# Reshaping a nanobody against bacterial MutS

Our target was a bacterial sequence annotated as the DNA mismatch repair protein MutS, possibly a single domain of it. The site was a largely helical surface, with an adjoining strand and loops, where hydrophobic side chains lay among charged ones.

The target sequence: MTPTSRNSESDSDAVEHEVEPVLDLHTFRPSEVADLVTEYLRACRARGFTTVELIHGKGSGALARTVHATLSRLDTVESFELGHGPRGGWGRTRVRLRN

The starting nanobody: EVQLVESGGGLVQPGGSLRLSCAASGRTFSIYSMAWFRQAPGQEREFVAGIRISDGSTLYADSVRGRFTNSRDNSKNTLYLQMNSLRAEDTAVYYCAATQISLLPFLGSSQLFFYWGQGTLVTVSS

Folding the sequences together gives this model.
């Protein structure tokens, strides 16, 4: 992902169309998830993203419940919903960040 | 935007040393952590060393602990990797990466880094 109209405009937001942030939570221990999600969303918001996808899987639903409980407590989160469509359905949660 | 440029790679004999540099420019005030990752041919990119900017705390992969030292020049926004006692298995492209995440235990996870350099090649060969 090397943006390229100018390649470098460090203090201006490059026009390069960035892929929406996606974080796969399966590689982290459940005890880490609340803090990680909180910090990741803060970093994404600071970077200027408005939508983030969190992958938690379908499994028993425990990870999804932890993620949703965390999102419900965050004032940086405007709304969230389980994903729909072919990209994973309800194994993912799409988060809209408050601007 | 943040830009990262690595330099200092090259060919070195086993047992030798190299020092890599990563110069950060642009909106560097938003960088809370930096790290080195490496990728050998046919391998996945792997964590090498990371540093939290606020307090200078460092994390190393077990394979490089004791041989590599991560350090930072605060005045120049430049990250250094001093690599000593180099081995053939250290041959790889080394990438500098940066993130707004300051949680040290997570610095080994490449998906948490938003900015990446283009890489510099290190070849360790007799």

Every structure and binding outcome here was predicted by computer, and none was measured. Numbering runs sequentially along each chain, without an antibody scheme.

At the start, the nanobody relied on CDR3. Its I101, L103, F106, L112 and F114 covered a patch that included the target's F28, L36, E39, Y40 and A43, while its Q100, Q111 and Y115 supplied hydrogen bonds. All replacements were in the binder, and each variant was compared with its parent, the best design up to then.

## S109→D

We began with S109, a CDR3 serine that only grazed the target's F28. With aspartate there, the variant was predicted to bind far worse, and we kept the parent. No reliable pose emerged, so we could only infer that a charge was unwelcome beside that aromatic ring.

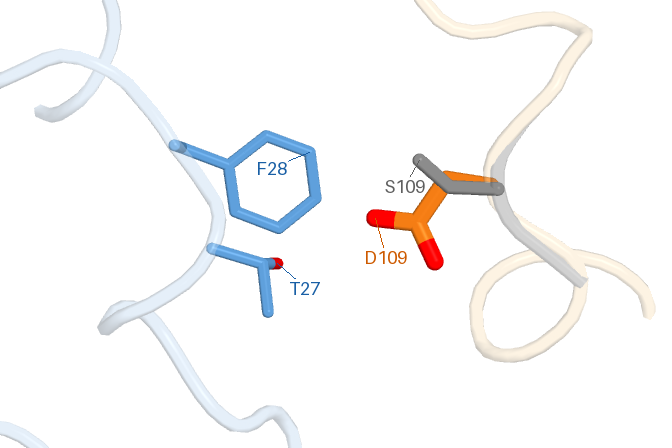
S109→D is laid onto the parent's pose near target T27 and F28, with the old side chain gray, the new one orange and target residues blue. In every panel, a dashed line is a polar contact in that particular model; the text follows the consensus of the predictions, so the two can differ.

## S102→A

Next came alanine in place of CDR3's S102, which had no lasting contact with the target. The modelled interaction was essentially unchanged, and the serine stayed. Alanine found no partner either, and although the binder's Q100 lost its packing against target A43, that seemed to cost little.

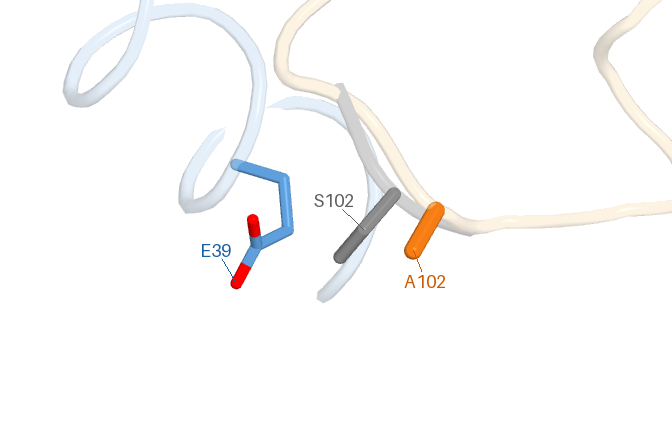
S102→A is shown with the target's E39.

## R27→W

Over in CDR1, the binder's R27, also without a regular partner, became tryptophan. This variant was predicted to bind about as well as the parent and was set aside. The large ring made no stable contact, which probably explains why such a different side chain mattered so little.

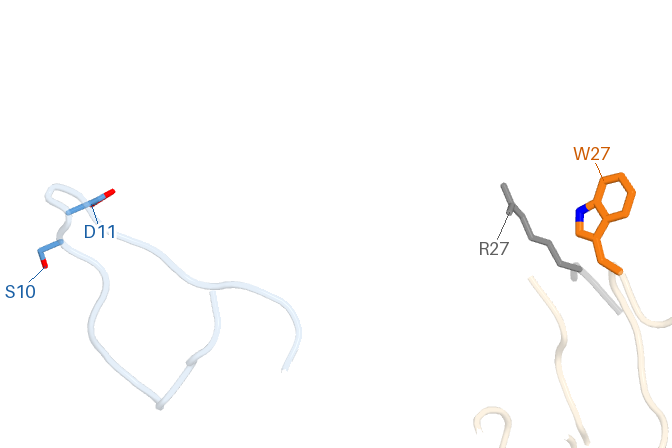
R27→W appears with target residues S10 and D11.

## I101→N/L103→I

Back in CDR3, I101 rested against target E39 and Y40, and L103 against E39. When they became asparagine and isoleucine, the modelled interaction got much weaker, and the parent stood. The variant could not be placed with confidence. A polar amide may have spoiled the packing at 101, or a branch nearer the backbone may have fitted poorly at 103; the pair could not tell us which.

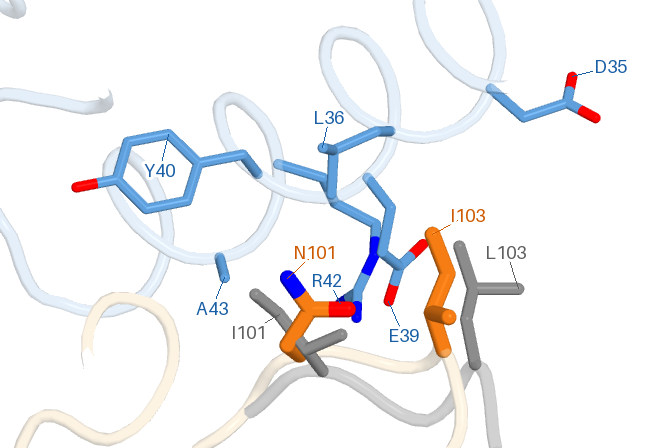
I101→N/L103→I is overlaid on the parent's pose among target D35, L36, E39, Y40, R42 and A43.

## Q111→E

The binder's Q111, in CDR3, lay against target L23 and hydrogen-bonded to the backbone of D24. Glutamate, of nearly the same shape, took its place. The variant was predicted to bind much worse and was dropped, with no dependable pose to inspect. Chemistry suggested a reason: glutamine's amide can donate a hydrogen bond, whereas a carboxylate cannot, and it would also bring negative charge close to D24.

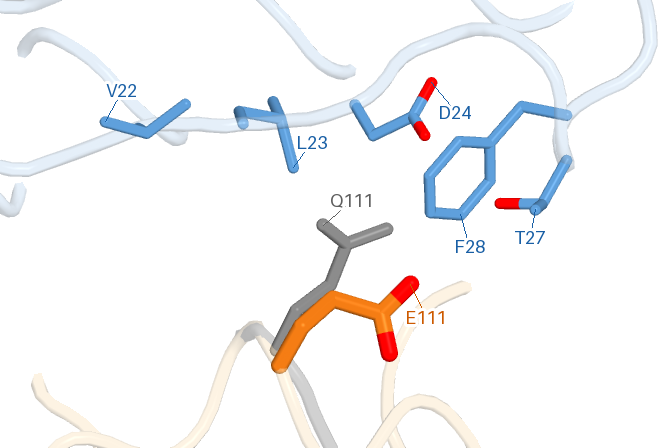
Q111→E is laid onto the parent's pose beside target V22, L23, D24, T27 and F28.

## Y32→E

In CDR1, Y32 brushed the target's R42 and was exchanged for glutamate. The modelled interaction got stronger, and this variant became the parent. The pose shifted, yet the new glutamate held no steady contact, so direct contacts did not explain the gain. Longer-range attraction to the positive R42 was one possibility.

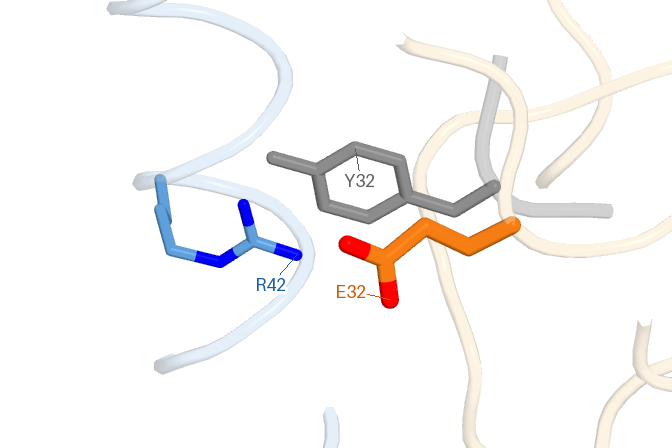
The binder's Y32→E is shown with target R42.

## S110→K/L112→E

This CDR3 pair put lysine at S110, which had no consistent contact, and glutamate at L112, which nestled against target L23, L36 and Y40. The variant was predicted to bind far worse, and neither replacement survived. No trustworthy pose was found. Pushing a charge into that hydrophobic patch was a plausible cause, though the lysine could have contributed.

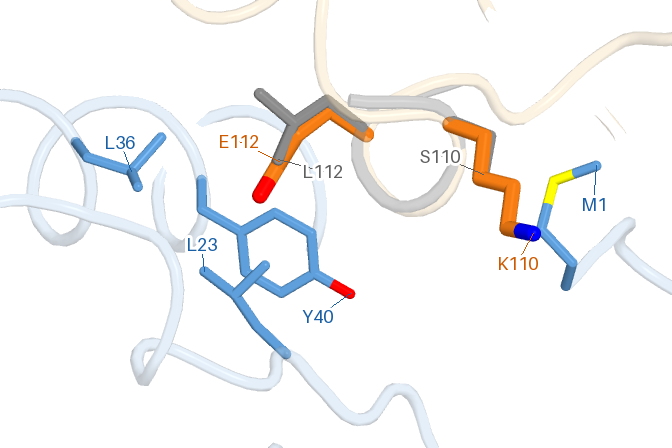
S110→K/L112→E is superimposed on the parent's pose with target M1, L23, L36 and Y40.

## S110→G

Then the uncontacted S110 was changed alone, to glycine. The modelled interaction held roughly level, and we stayed with the parent. Glycine did not engage the target either, suggesting that the serine side chain was dispensable, although that told us little about room for a lysine.

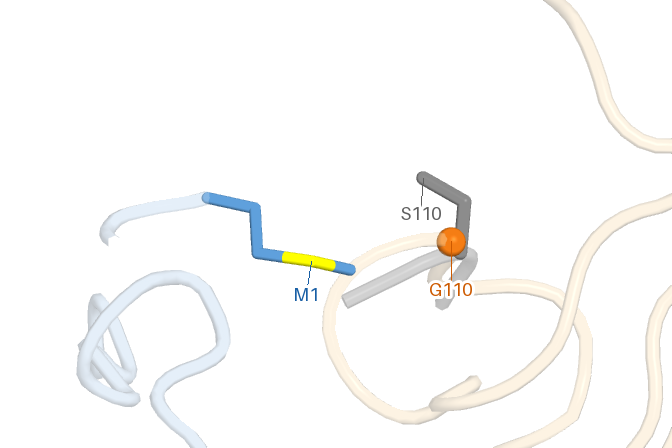
S110→G is drawn with the target's M1.

## L112→P

We returned to L112 and its seat against target L23, L36 and Y40, this time with proline. The modelled interaction became far weaker, so leucine remained. The pose was uncertain, but proline has a shorter reach and constrains the backbone. Both variants at this position were consistent with a need for leucine's hydrophobic bulk.

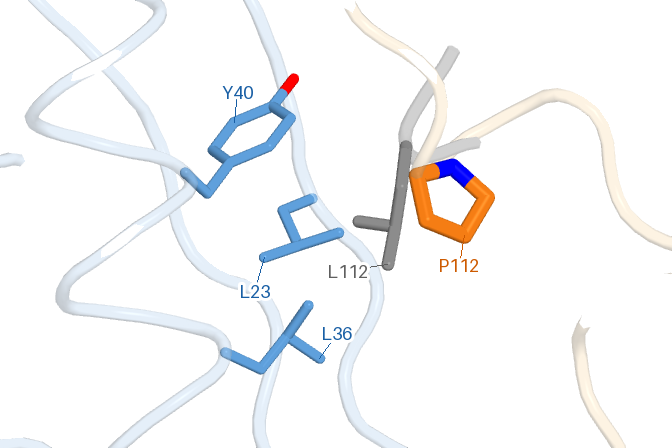
L112→P is shown with target L23, L36 and Y40.

## I101→V

In the current parent, I101 leaned on target Y40 and A43. Valine shortened it by one carbon. This variant was predicted to bind better and was carried forward. Valine only skimmed target E39 and A43, but the pose moved and the binder's S102 gained a hydrogen bond to E39. Perhaps a smaller, still nonpolar side chain let the loop settle more favorably against the helix.

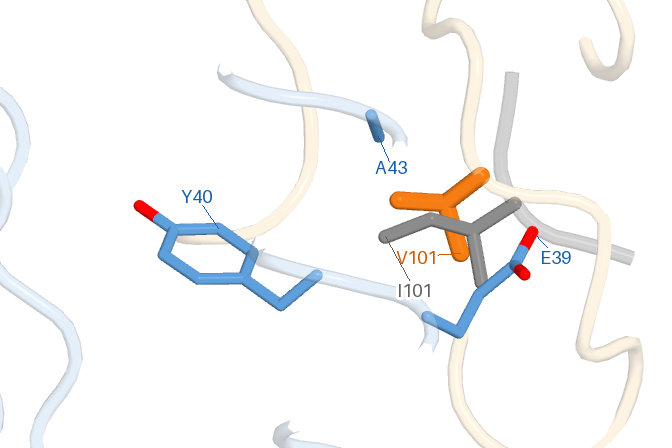
I101→V appears with target E39, Y40 and A43.

## F106→D/Q111→R

Here aspartate replaced CDR3's F106, which lay across the target's F28, E32 and L36. Arginine replaced Q111, which touched target L23 and D24 and bonded to the D24 backbone. The modelled interaction weakened sharply, and the parent was retained. With no credible pose, we could suspect the loss of aromatic packing, the loss of a well-fitted amide, or both.

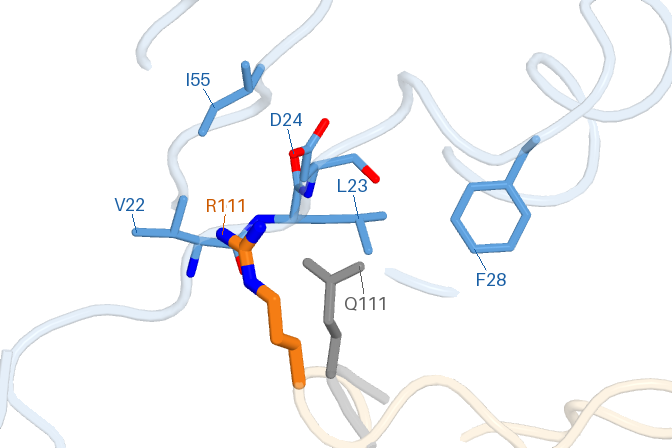
Q111→R is laid onto the parent's pose near target V22, L23, D24, F28 and I55.

## F114→L

Toward the end of CDR3, F114 sat among target Y40, A43, C44, R47 and F49. Its replacement, leucine, was also hydrophobic. The variant was predicted to bind far worse and was discarded. It gave no convincing pose, but the result suggested that hydrophobicity alone was insufficient, and that this spot favored the size and flat face of a ring.

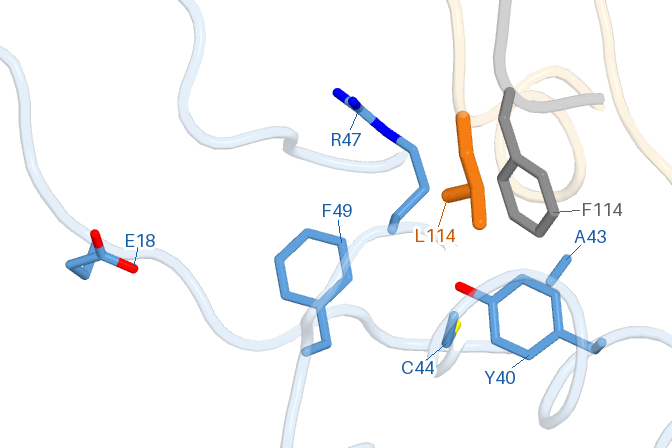
F114→L is shown among target E18, Y40, A43, C44, R47 and F49.

## S102→N/L103→S

Both of these binder residues met the target's E39: S102 through backbone and side-chain hydrogen bonds, and L103 through packing. With asparagine and serine in their places, the modelled interaction got stronger, giving us a new parent.

N102 kept only the backbone bond, and S103 still lay against E39, so the contacts offered no clear explanation. A small polar residue may have suited this charged surface better than leucine, but neither replacement was tested alone.

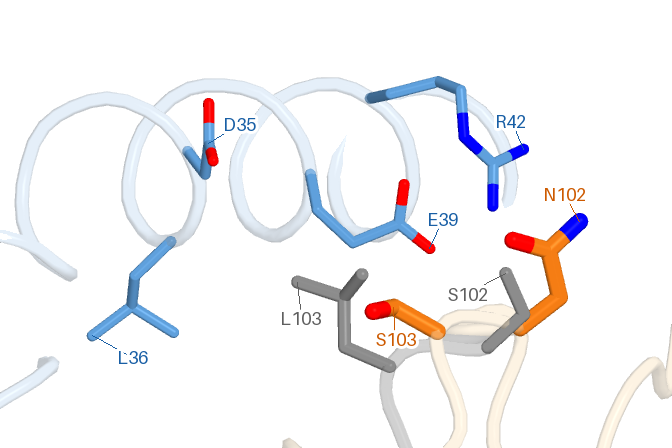
S102→N/L103→S is drawn with target D35, L36, E39 and R42.

## V101→N/F114→L

V101, now resting on target E39, became asparagine, while leucine again replaced F114 amid target Y40, A43, C44, R47 and F49. This variant was predicted to bind much worse, and the parent stayed. Its pose could not be settled. F114→L had been damaging alone and could account for the loss, so the effect of asparagine at 101 remained unresolved.

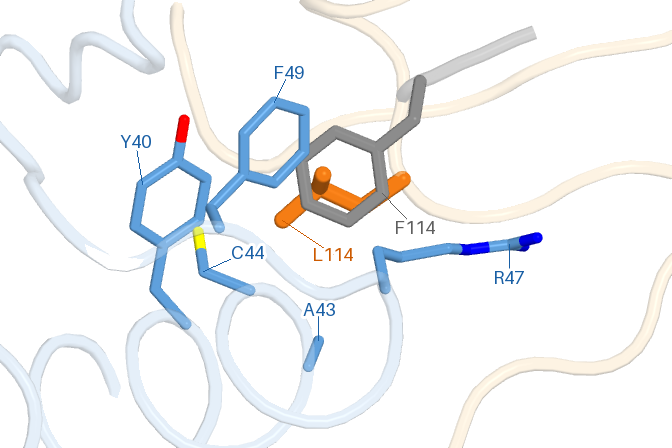
F114→L appears with target Y40, A43, C44, R47 and F49.

## S103→D/P105→R

This variant put opposite charges into CDR3: aspartate for S103, which touched target E39, and arginine for P105, which had no persistent contact. It was predicted to bind better and took over as the parent.

R105 formed a salt bridge with target D35, while D103 stayed against E39 and added a backbone hydrogen bond to it. As the pose shifted, the binder's F106 and L112 picked up packing against target F28, and L112 let go of L36. The salt bridge was an attractive explanation, but we could not separate it from the aspartate or from removing proline's constraint.

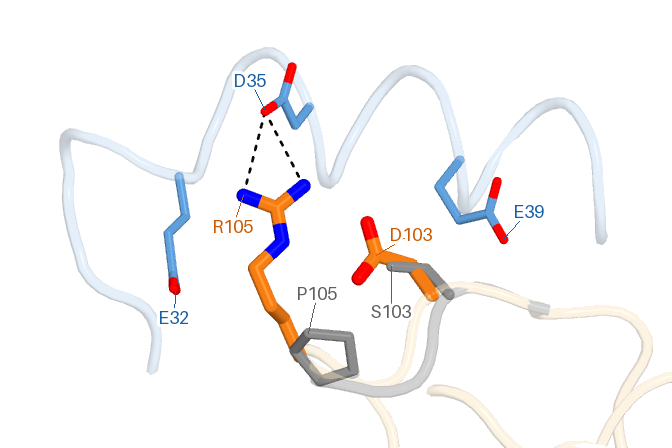
S103→D/P105→R is shown with the target's E32, D35 and E39.

## N102→A

The binder's N102, whose backbone hydrogen-bonded to target E39, was trimmed to alanine. The modelled interaction stayed about the same, and asparagine was kept. The pose moved but the bond persisted. As with the earlier alanine here, side-chain identity seemed to matter little.

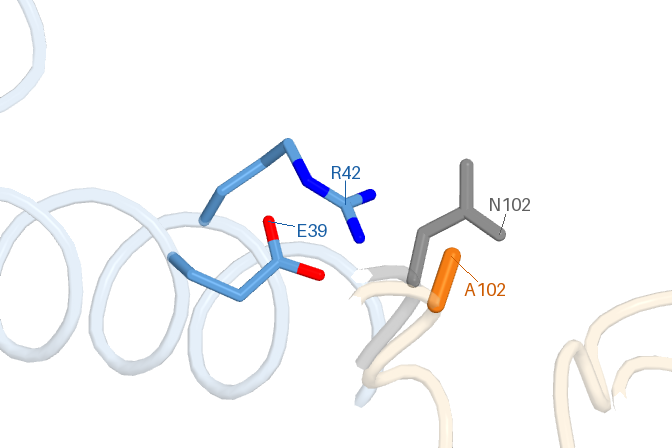
N102→A is drawn with target E39 and R42.

## Y32→E/I101→V/S102→N/L103→D/P105→R

The best design overall carried these five replacements and was predicted to bind far better than the starting nanobody.

Its sequence: EVQLVESGGGLVQPGGSLRLSCAASGRTFSIESMAWFRQAPGQEREFVAGIRISDGSTLYADSVRGRFTNSRDNSKNTLYLQMNSLRAEDTAVYYCAATQVNDLRFLGSSQLFFYWGQGTLVTVSS

Its interface was modelled with confidence. CDR3 still dominated, and the binder's E32 in CDR1 now formed a salt bridge with target R42, a contact not established when that glutamate first arrived.

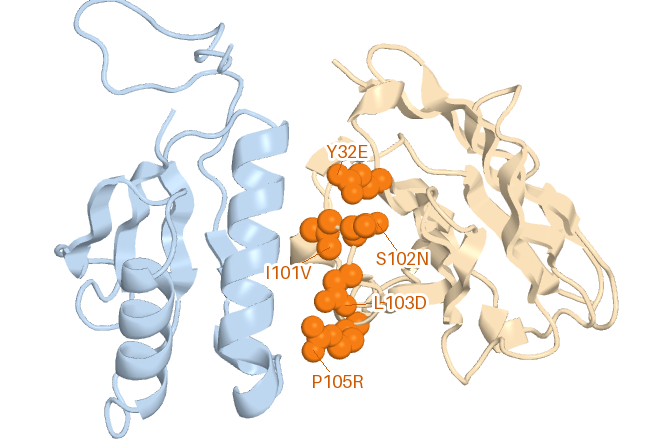
The whole final complex is shown with the target pale blue, the binder pale orange and the side chains that differ from the start as orange spheres.

So what did this target want from a binder? The predictions favored a hydrophobic core in CDR3: an aromatic ring at 114 against target Y40, A43, C44 and F49, and leucine at 112 against F28 and Y40. Phenylalanine at 106 probably belonged with them, though it was changed only in a pair. At 111 they favored a neutral amide bonding to the target's D24 backbone, and at 101 the compact valine. The binder's Q100 and Y115 held target R42 and R47 but were never varied.

Around that core, the predictions favored complementary charges, with an acid at binder position 32 facing target R42, and arginine at 105, introduced alongside aspartate at 103, facing target D35. Positions 102 and 103 bonded to target E39 through their backbones and accepted several side chains. The changes to avoid, by these predictions, were shrinking the ring at 114 to leucine, putting proline at 112, and placing an acid at 109 or 111, and probably at 106 or 112 as well.